# Shaping a minibinder against the phosphocarrier protein HPr

The starting design is a 65-residue minibinder that rests two helices and their connecting loop against a mostly helical face of HPr, a phosphocarrier protein from Xenorhabdus.

Target sequence: MIEYSVVVTAPSGLHTRPSAQLCNLAKTYNGTIEIISGDKSANLKSMFKIISMGIKSGMEVTIRVEGENEEEMAQSVVELIRNIKE

Starting binder sequence: SNNGKKLSPATEAKIEAIYEAFDEKAEREVAERGLANPKINPDKQEEVFREVLPEIRAEVAAVLQ

The predicted pose of the binder on its target:
């Protein structure tokens, strides 16, 4: 199990399009991936739960990954979050 | 959910069930339209998800009233 924190830079936060991008990446992974913000958490494979968290631009989130190649997957997710432009 | 407030376990379970049901519905709809591969049709897949959001919001709002 590994955790990385990252600040959301997407201008509209993790709205529909950014959440779909994250979900699509997460679905390629056989292990578990969660996104955590304060008291809320969601399976990164569930797009609507991510949207429901109300994550806005400038918020810090934690990515928790457990499974095979968990560090590589966690880095890929964090990199995707950092590079979302819309 | 009530932004910034904790909900009872029973209310949280109801809301979780709503999200799970709509995840399944959206996945079926995407598959039925031939959009299951997101690398091929990301914009079309997003369109399906946007169509579902108002229904989710209405059901969650009904639980929270």

Both binder helices gather around the target's F48. The first also forms salt bridges with target K27 and K49, the loop lies against target N24, and the second helix reaches target T16 and R17.

All structures and outcomes here are computed predictions, with no laboratory measurement behind them. Each candidate is built from and compared with the current lead, the best design so far.

## D23F, F49L and R50Y

Binder D23 hydrogen-bonds to target S46, F49 lies against target A20, M47 and F48, and R50 touches target T16. Together, the mutations are predicted to diminish binding, and the starting design stays. The candidate cannot be placed reliably on HPr, so contacts cannot show which mutation is responsible.

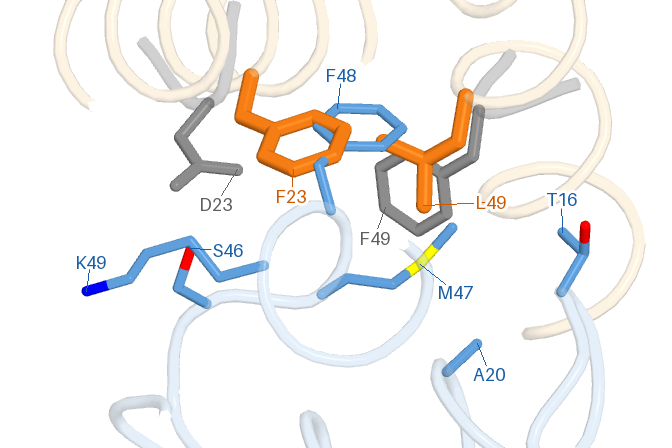
D23F and F49L overlaid on the earlier pose near target S46, M47 and F48, with old side chains gray, new ones orange and target residues blue. Dashes in these pictures mark polar contacts in a single prediction; the discussion ignores those that don't recur across predictions.

## P42L

Binder P42, in the second helix, only grazes target R17. Leucine here is predicted to boost binding, and the candidate becomes the current lead. L42 packs against target R17 and Q21, probably covering surface that proline cannot reach. Elsewhere, binder D23 gains a hydrogen bond to the target's M47 backbone, while binder E16 loses its packing against target K49.

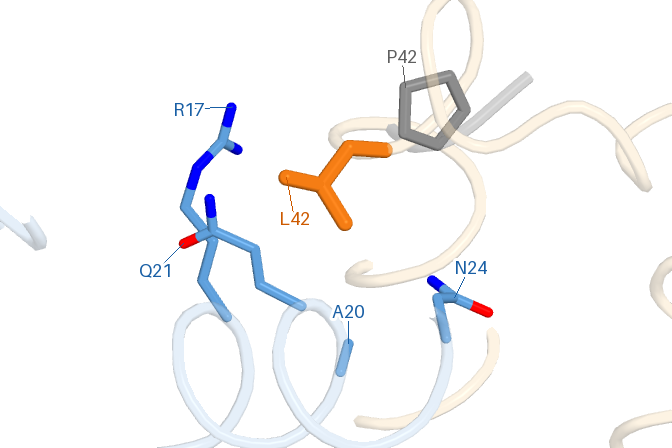
P42L beside target R17, A20, Q21 and N24.

## E46V, F49I and R50E

Binder E46 touches target T16 and forms a salt bridge with target R17. Binder F49 meets target A20, M47 and F48, and R50 meets target T16. The combination is predicted to boost binding, and all three mutations carry forward.

V46 keeps the packing without the salt bridge, I49 exchanges target A20 for T16, and E50 stays on T16. Binder E16 also regains its packing against target K49. Compact, branched side chains may fit this patch better, though no single mutation can be credited.

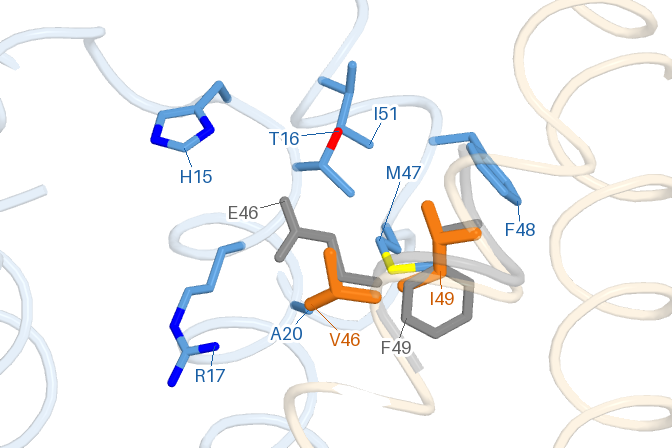
F49I and E46V near target T16, R17, M47 and F48.

## E27G, Q45N and I56L

Binder E27 pairs with target K27, Q45 hydrogen-bonds to target N24, and I56 touches target F48. This candidate is predicted to diminish binding and is set aside. L56 still meets target F48, and binder Y19 gains a hydrogen bond to target S52, but G27 and N45 make no lasting contact. Lost polar interactions, or glycine loosening the helix, could be responsible.

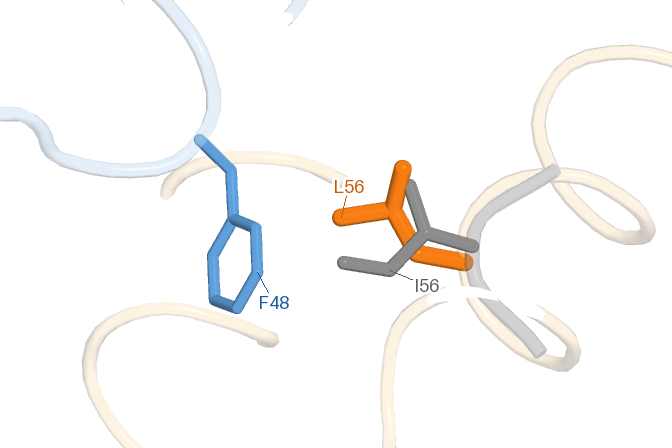
I56L beside target F48.

## E27Q

This mutation removes the charge from binder E27, the salt-bridge partner of target K27. Predicted binding is essentially unchanged, so E27 stays. Q27 hydrogen-bonds to the same lysine, suggesting that a neutral polar partner is enough.

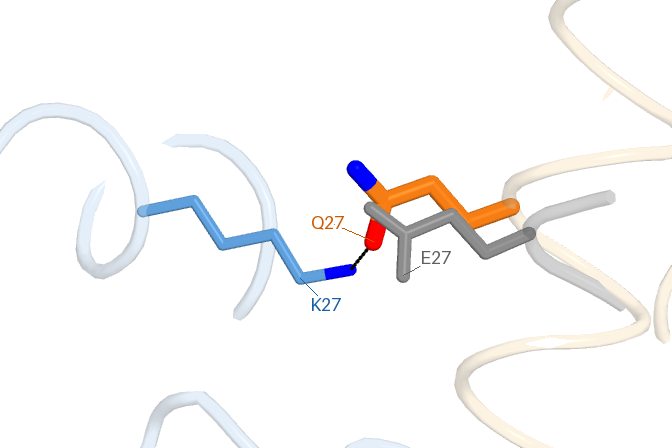
E27Q beside target K27.

## P38L

P38 sits in the binder's loop, against target N24. Leucine is predicted to diminish binding sharply and is not kept. No dependable placement on the target emerges. Proline restricts the backbone, so it may hold the loop in a shape that the interface needs.

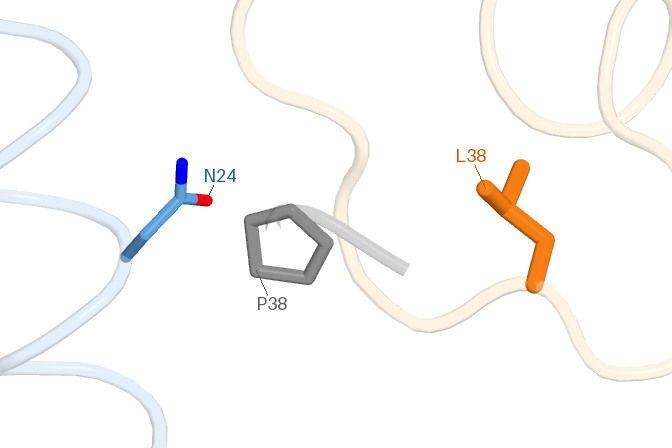
P38L overlaid on the earlier pose, beside target N24.

## P38A and D43R

Binder P38 rests on target N24, while D43 forms a salt bridge with target R17. The pair is predicted to diminish binding greatly, leaving the current lead in place. Neither new residue keeps a steady hold on HPr. The loop may become more flexible, and R43 may repel target R17, but these effects are not separated here.

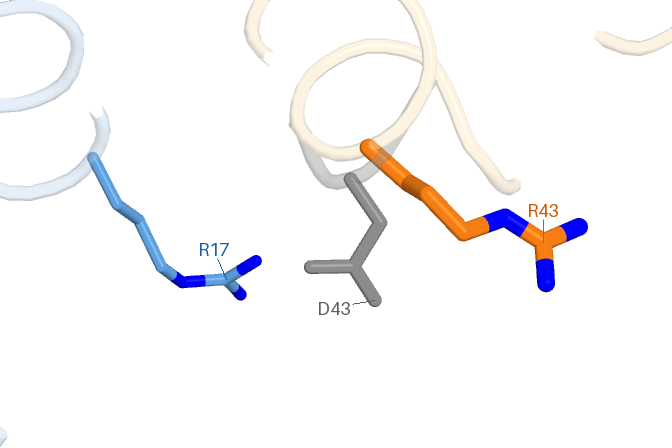
D43R beside target R17.

## Y19L, F22L and L42Y

Binder Y19 spans target F48, K49 and S52, F22 touches target F48, and L42 covers target R17, A20 and Q21. These mutations are predicted to diminish binding and are dropped.

L19 reaches only target K49, while L22 still meets F48. Y42 packs against target R17 and Q21 and hydrogen-bonds to the R17 backbone, but binder V46 and E50 stop packing against target T16. Thinner packing plausibly outweighs the new bond.

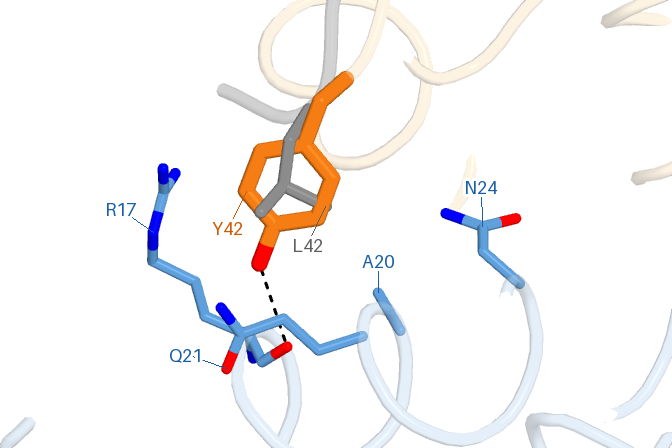
L42Y near target R17, A20, Q21 and N24.

## D23V

Binder D23 lies against target S46 and F48 and hydrogen-bonds to the backbone of target M47 and F48. Valine is predicted to diminish binding severely, so aspartate remains. V23 touches only target F48, and binder Y19 loses its packing against target K49. A carboxylate can accept hydrogen bonds from exposed backbone NH groups at the start of a helix. Valine's side chain cannot, which probably explains the loss.

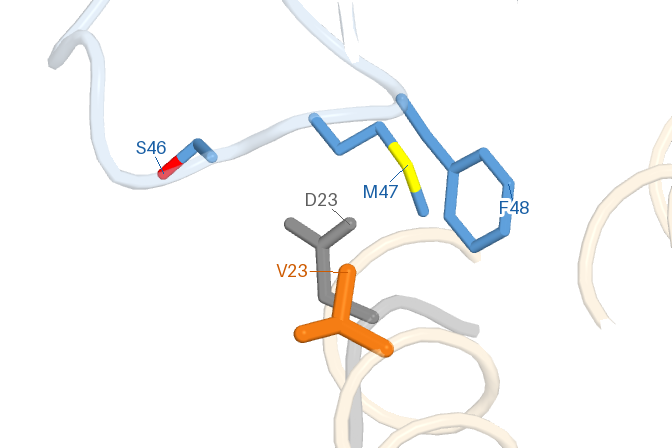
D23V beside target S46, M47 and F48.

## V46L

Binder V46 nestles against target T16 and R17. The longer leucine is predicted to diminish binding and is not adopted. It touches the same residues, while binder E50 trades its packing against target T16 for a hydrogen bond. The extra bulk may disturb the local fit, though the contacts give no clear explanation.

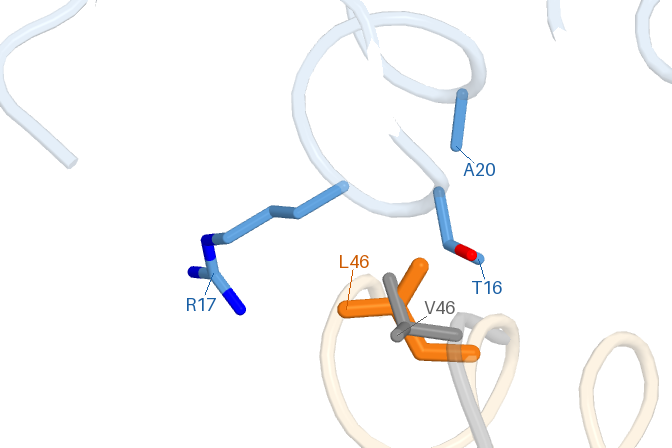
V46L near target T16, R17 and A20.

## D43W

Tryptophan replaces binder D43, which pairs with target R17. The mutation is predicted to diminish binding, and D43 stays. W43 merely brushes the arginine, so its large ring apparently offers little in return for the lost salt bridge.

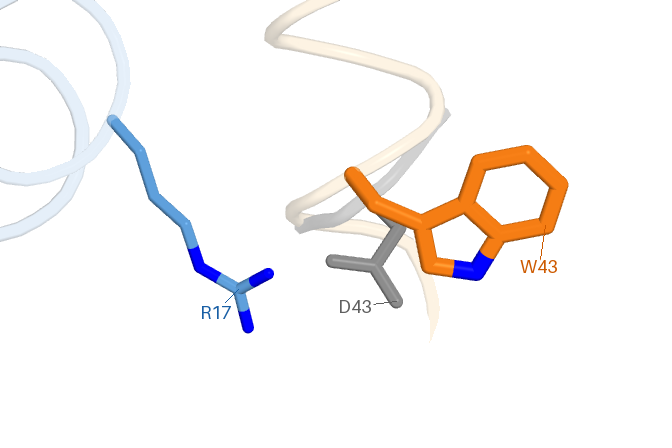
D43W beside target R17.

## E27D

This mutation shortens binder E27, the acid facing target K27. Predicted binding holds about level, and the current lead is retained. D27 preserves the salt bridge, perhaps because the flexible lysine accommodates either length.

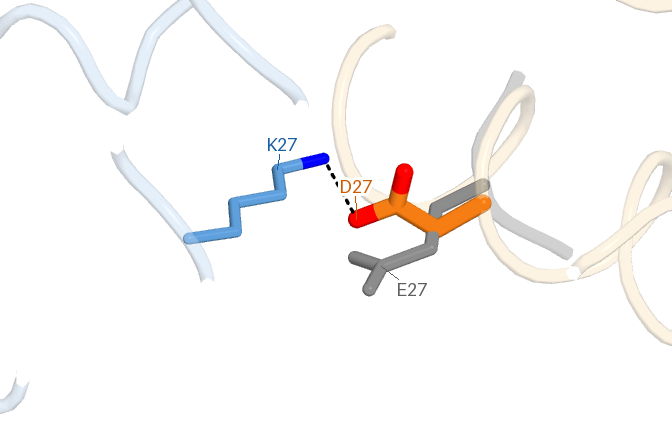
E27D beside target K27.

## Y19L, D23L and E27Y

Along the binder's first helix, Y19 covers target F48, K49 and S52, D23 bonds to the backbone of target M47 and F48, and E27 pairs with target K27. Replacing all three is predicted to diminish binding, so none of these mutations is kept.

L19 loses target S52, and L23 packs against target M47 and F48 without hydrogen bonds. Y27 touches target C23, K27 and M47 and hydrogen-bonds to N24, while binder E16 loses packing against target K49. The tyrosine's added contacts seem insufficient to offset the losses.

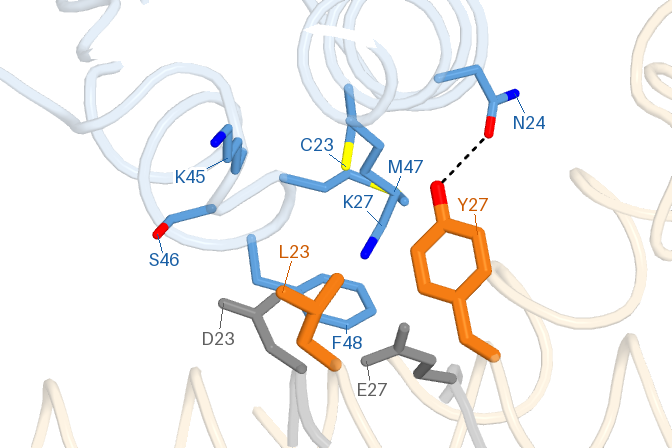
D23L and E27Y near target C23, N24, K27, M47 and F48.

## Y19R, D23I and E50R

Binder Y19 lies across target F48, K49 and S52, D23 holds the backbone of target M47 and F48, and E50 touches target T16. This combination is predicted to diminish binding greatly and is discarded. Its position on HPr is too uncertain to assign contacts. Losing the aspartate is a likely contributor, given D23V, and R19 may also repel target K49.

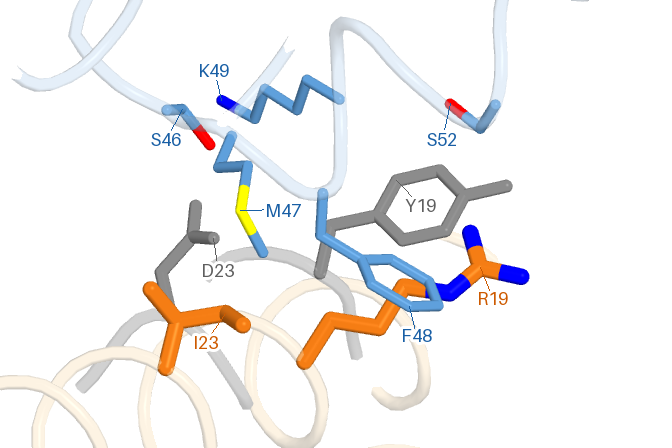
D23I and Y19R overlaid on the earlier pose near target M47, F48, K49 and S52.

## F22S and A26F

Binder F22 and A26 sit one helical turn apart, both touching target F48. The two mutations are predicted to boost binding and enter the current lead. S22 still touches target F48, F26 reaches both M47 and F48, and binder Y19 gains a hydrogen bond to target S52. The aromatic ring may be better placed at position 26, with serine making room, but neither mutation is tested alone.

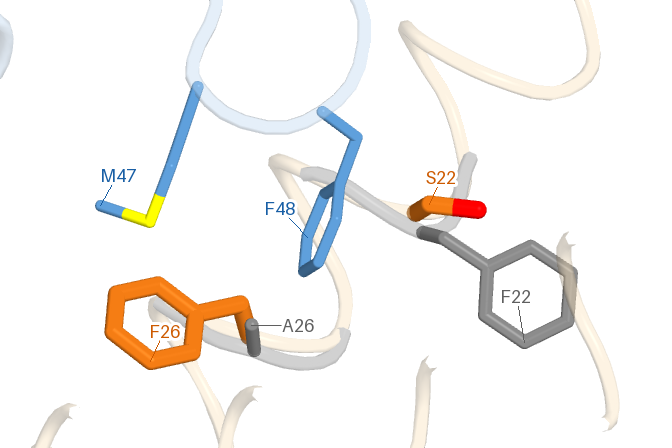
A26F and F22S beside target M47 and F48.

## E27D again

In the current lead, binder E27 still pairs with target K27. Aspartate again leaves predicted binding about the same, and E27 is retained. The salt bridge persists, suggesting that either length works even with F26 next door.

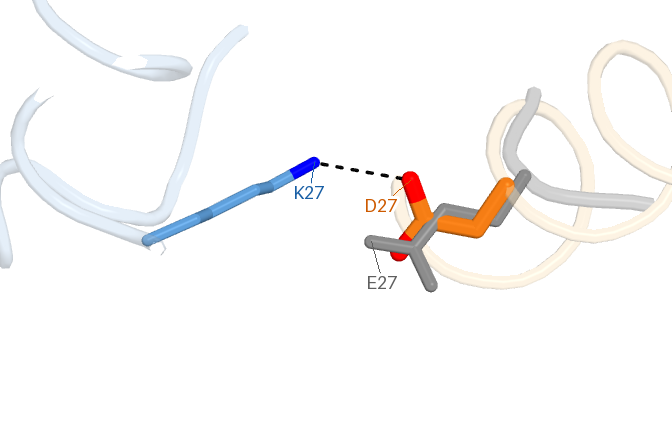
E27D next to target K27.

## I56M

I56, in the binder's second helix, leans on target F48. Methionine is predicted to boost binding and carries forward. M56 meets the same ring, while binder Y19 loses its contact with target F48 and its hydrogen bond to S52. These contacts do not explain the gain, although flexible methionine may mould itself to the ring more closely.

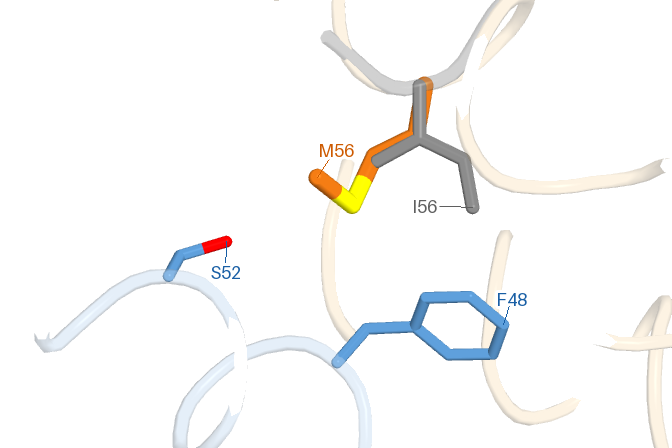
I56M near target F48 and S52.

## S22T

Threonine adds a methyl group to binder S22, which touches target F48. Predicted binding is much the same, so serine stays. T22 keeps the contact, and binder D23 shifts its packing from target S46 to F48. Either small side chain appears to fit.

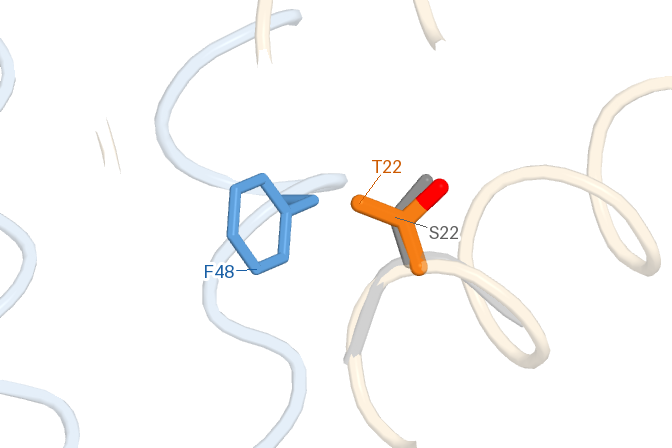
S22T beside target F48.

## The final design and what HPr asks of a binder

The best design combines F22S, A26F, P42L, E46V, F49I, R50E and I56M, which together are predicted to boost binding greatly over the start. Its interface is modelled with confidence.

Final binder sequence: SNNGKKLSPATEAKIEAIYEASDEKFEREVAERGLANPKINLDKQVEVIEEVLPEMRAEVAAVLQ

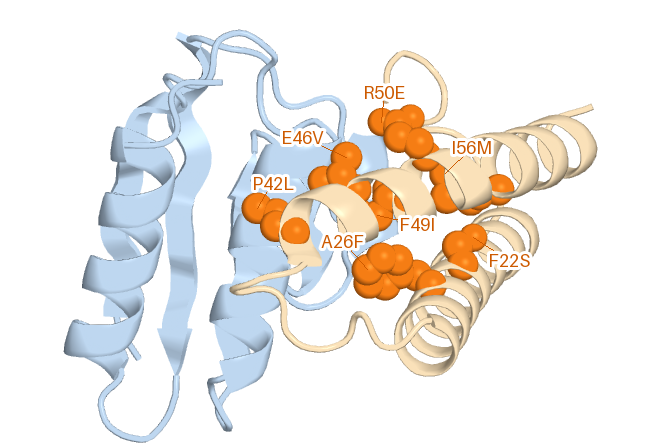
The final complex, with the target pale blue, the binder pale orange and side chains that differ from the start as orange spheres.

The predictions favor a largely hydrophobic enclosure for target F48, built from binder F26, I49, V52, L53 and M56, with serine or threonine at position 22. Beside it, binder Y19 covers target K49 and S52, and binder E16 pairs with that lysine. Along target T16, R17 and Q21, they favor leucine at binder position 42 and valine over leucine at 46. Binder Q45 and E50 add hydrogen bonds to target N24 and T16, respectively.

The binder residues most clearly worth preserving are D23 against the backbone of target M47 and F48, P38 in the loop, and D43 opposite target R17. Binder position 27 is more forgiving, accepting glutamate, aspartate or glutamine opposite target K27. The predictions argue against a hydrophobic replacement for D23, giving up the loop proline, or exchanging D43 for a bulky or positively charged side chain.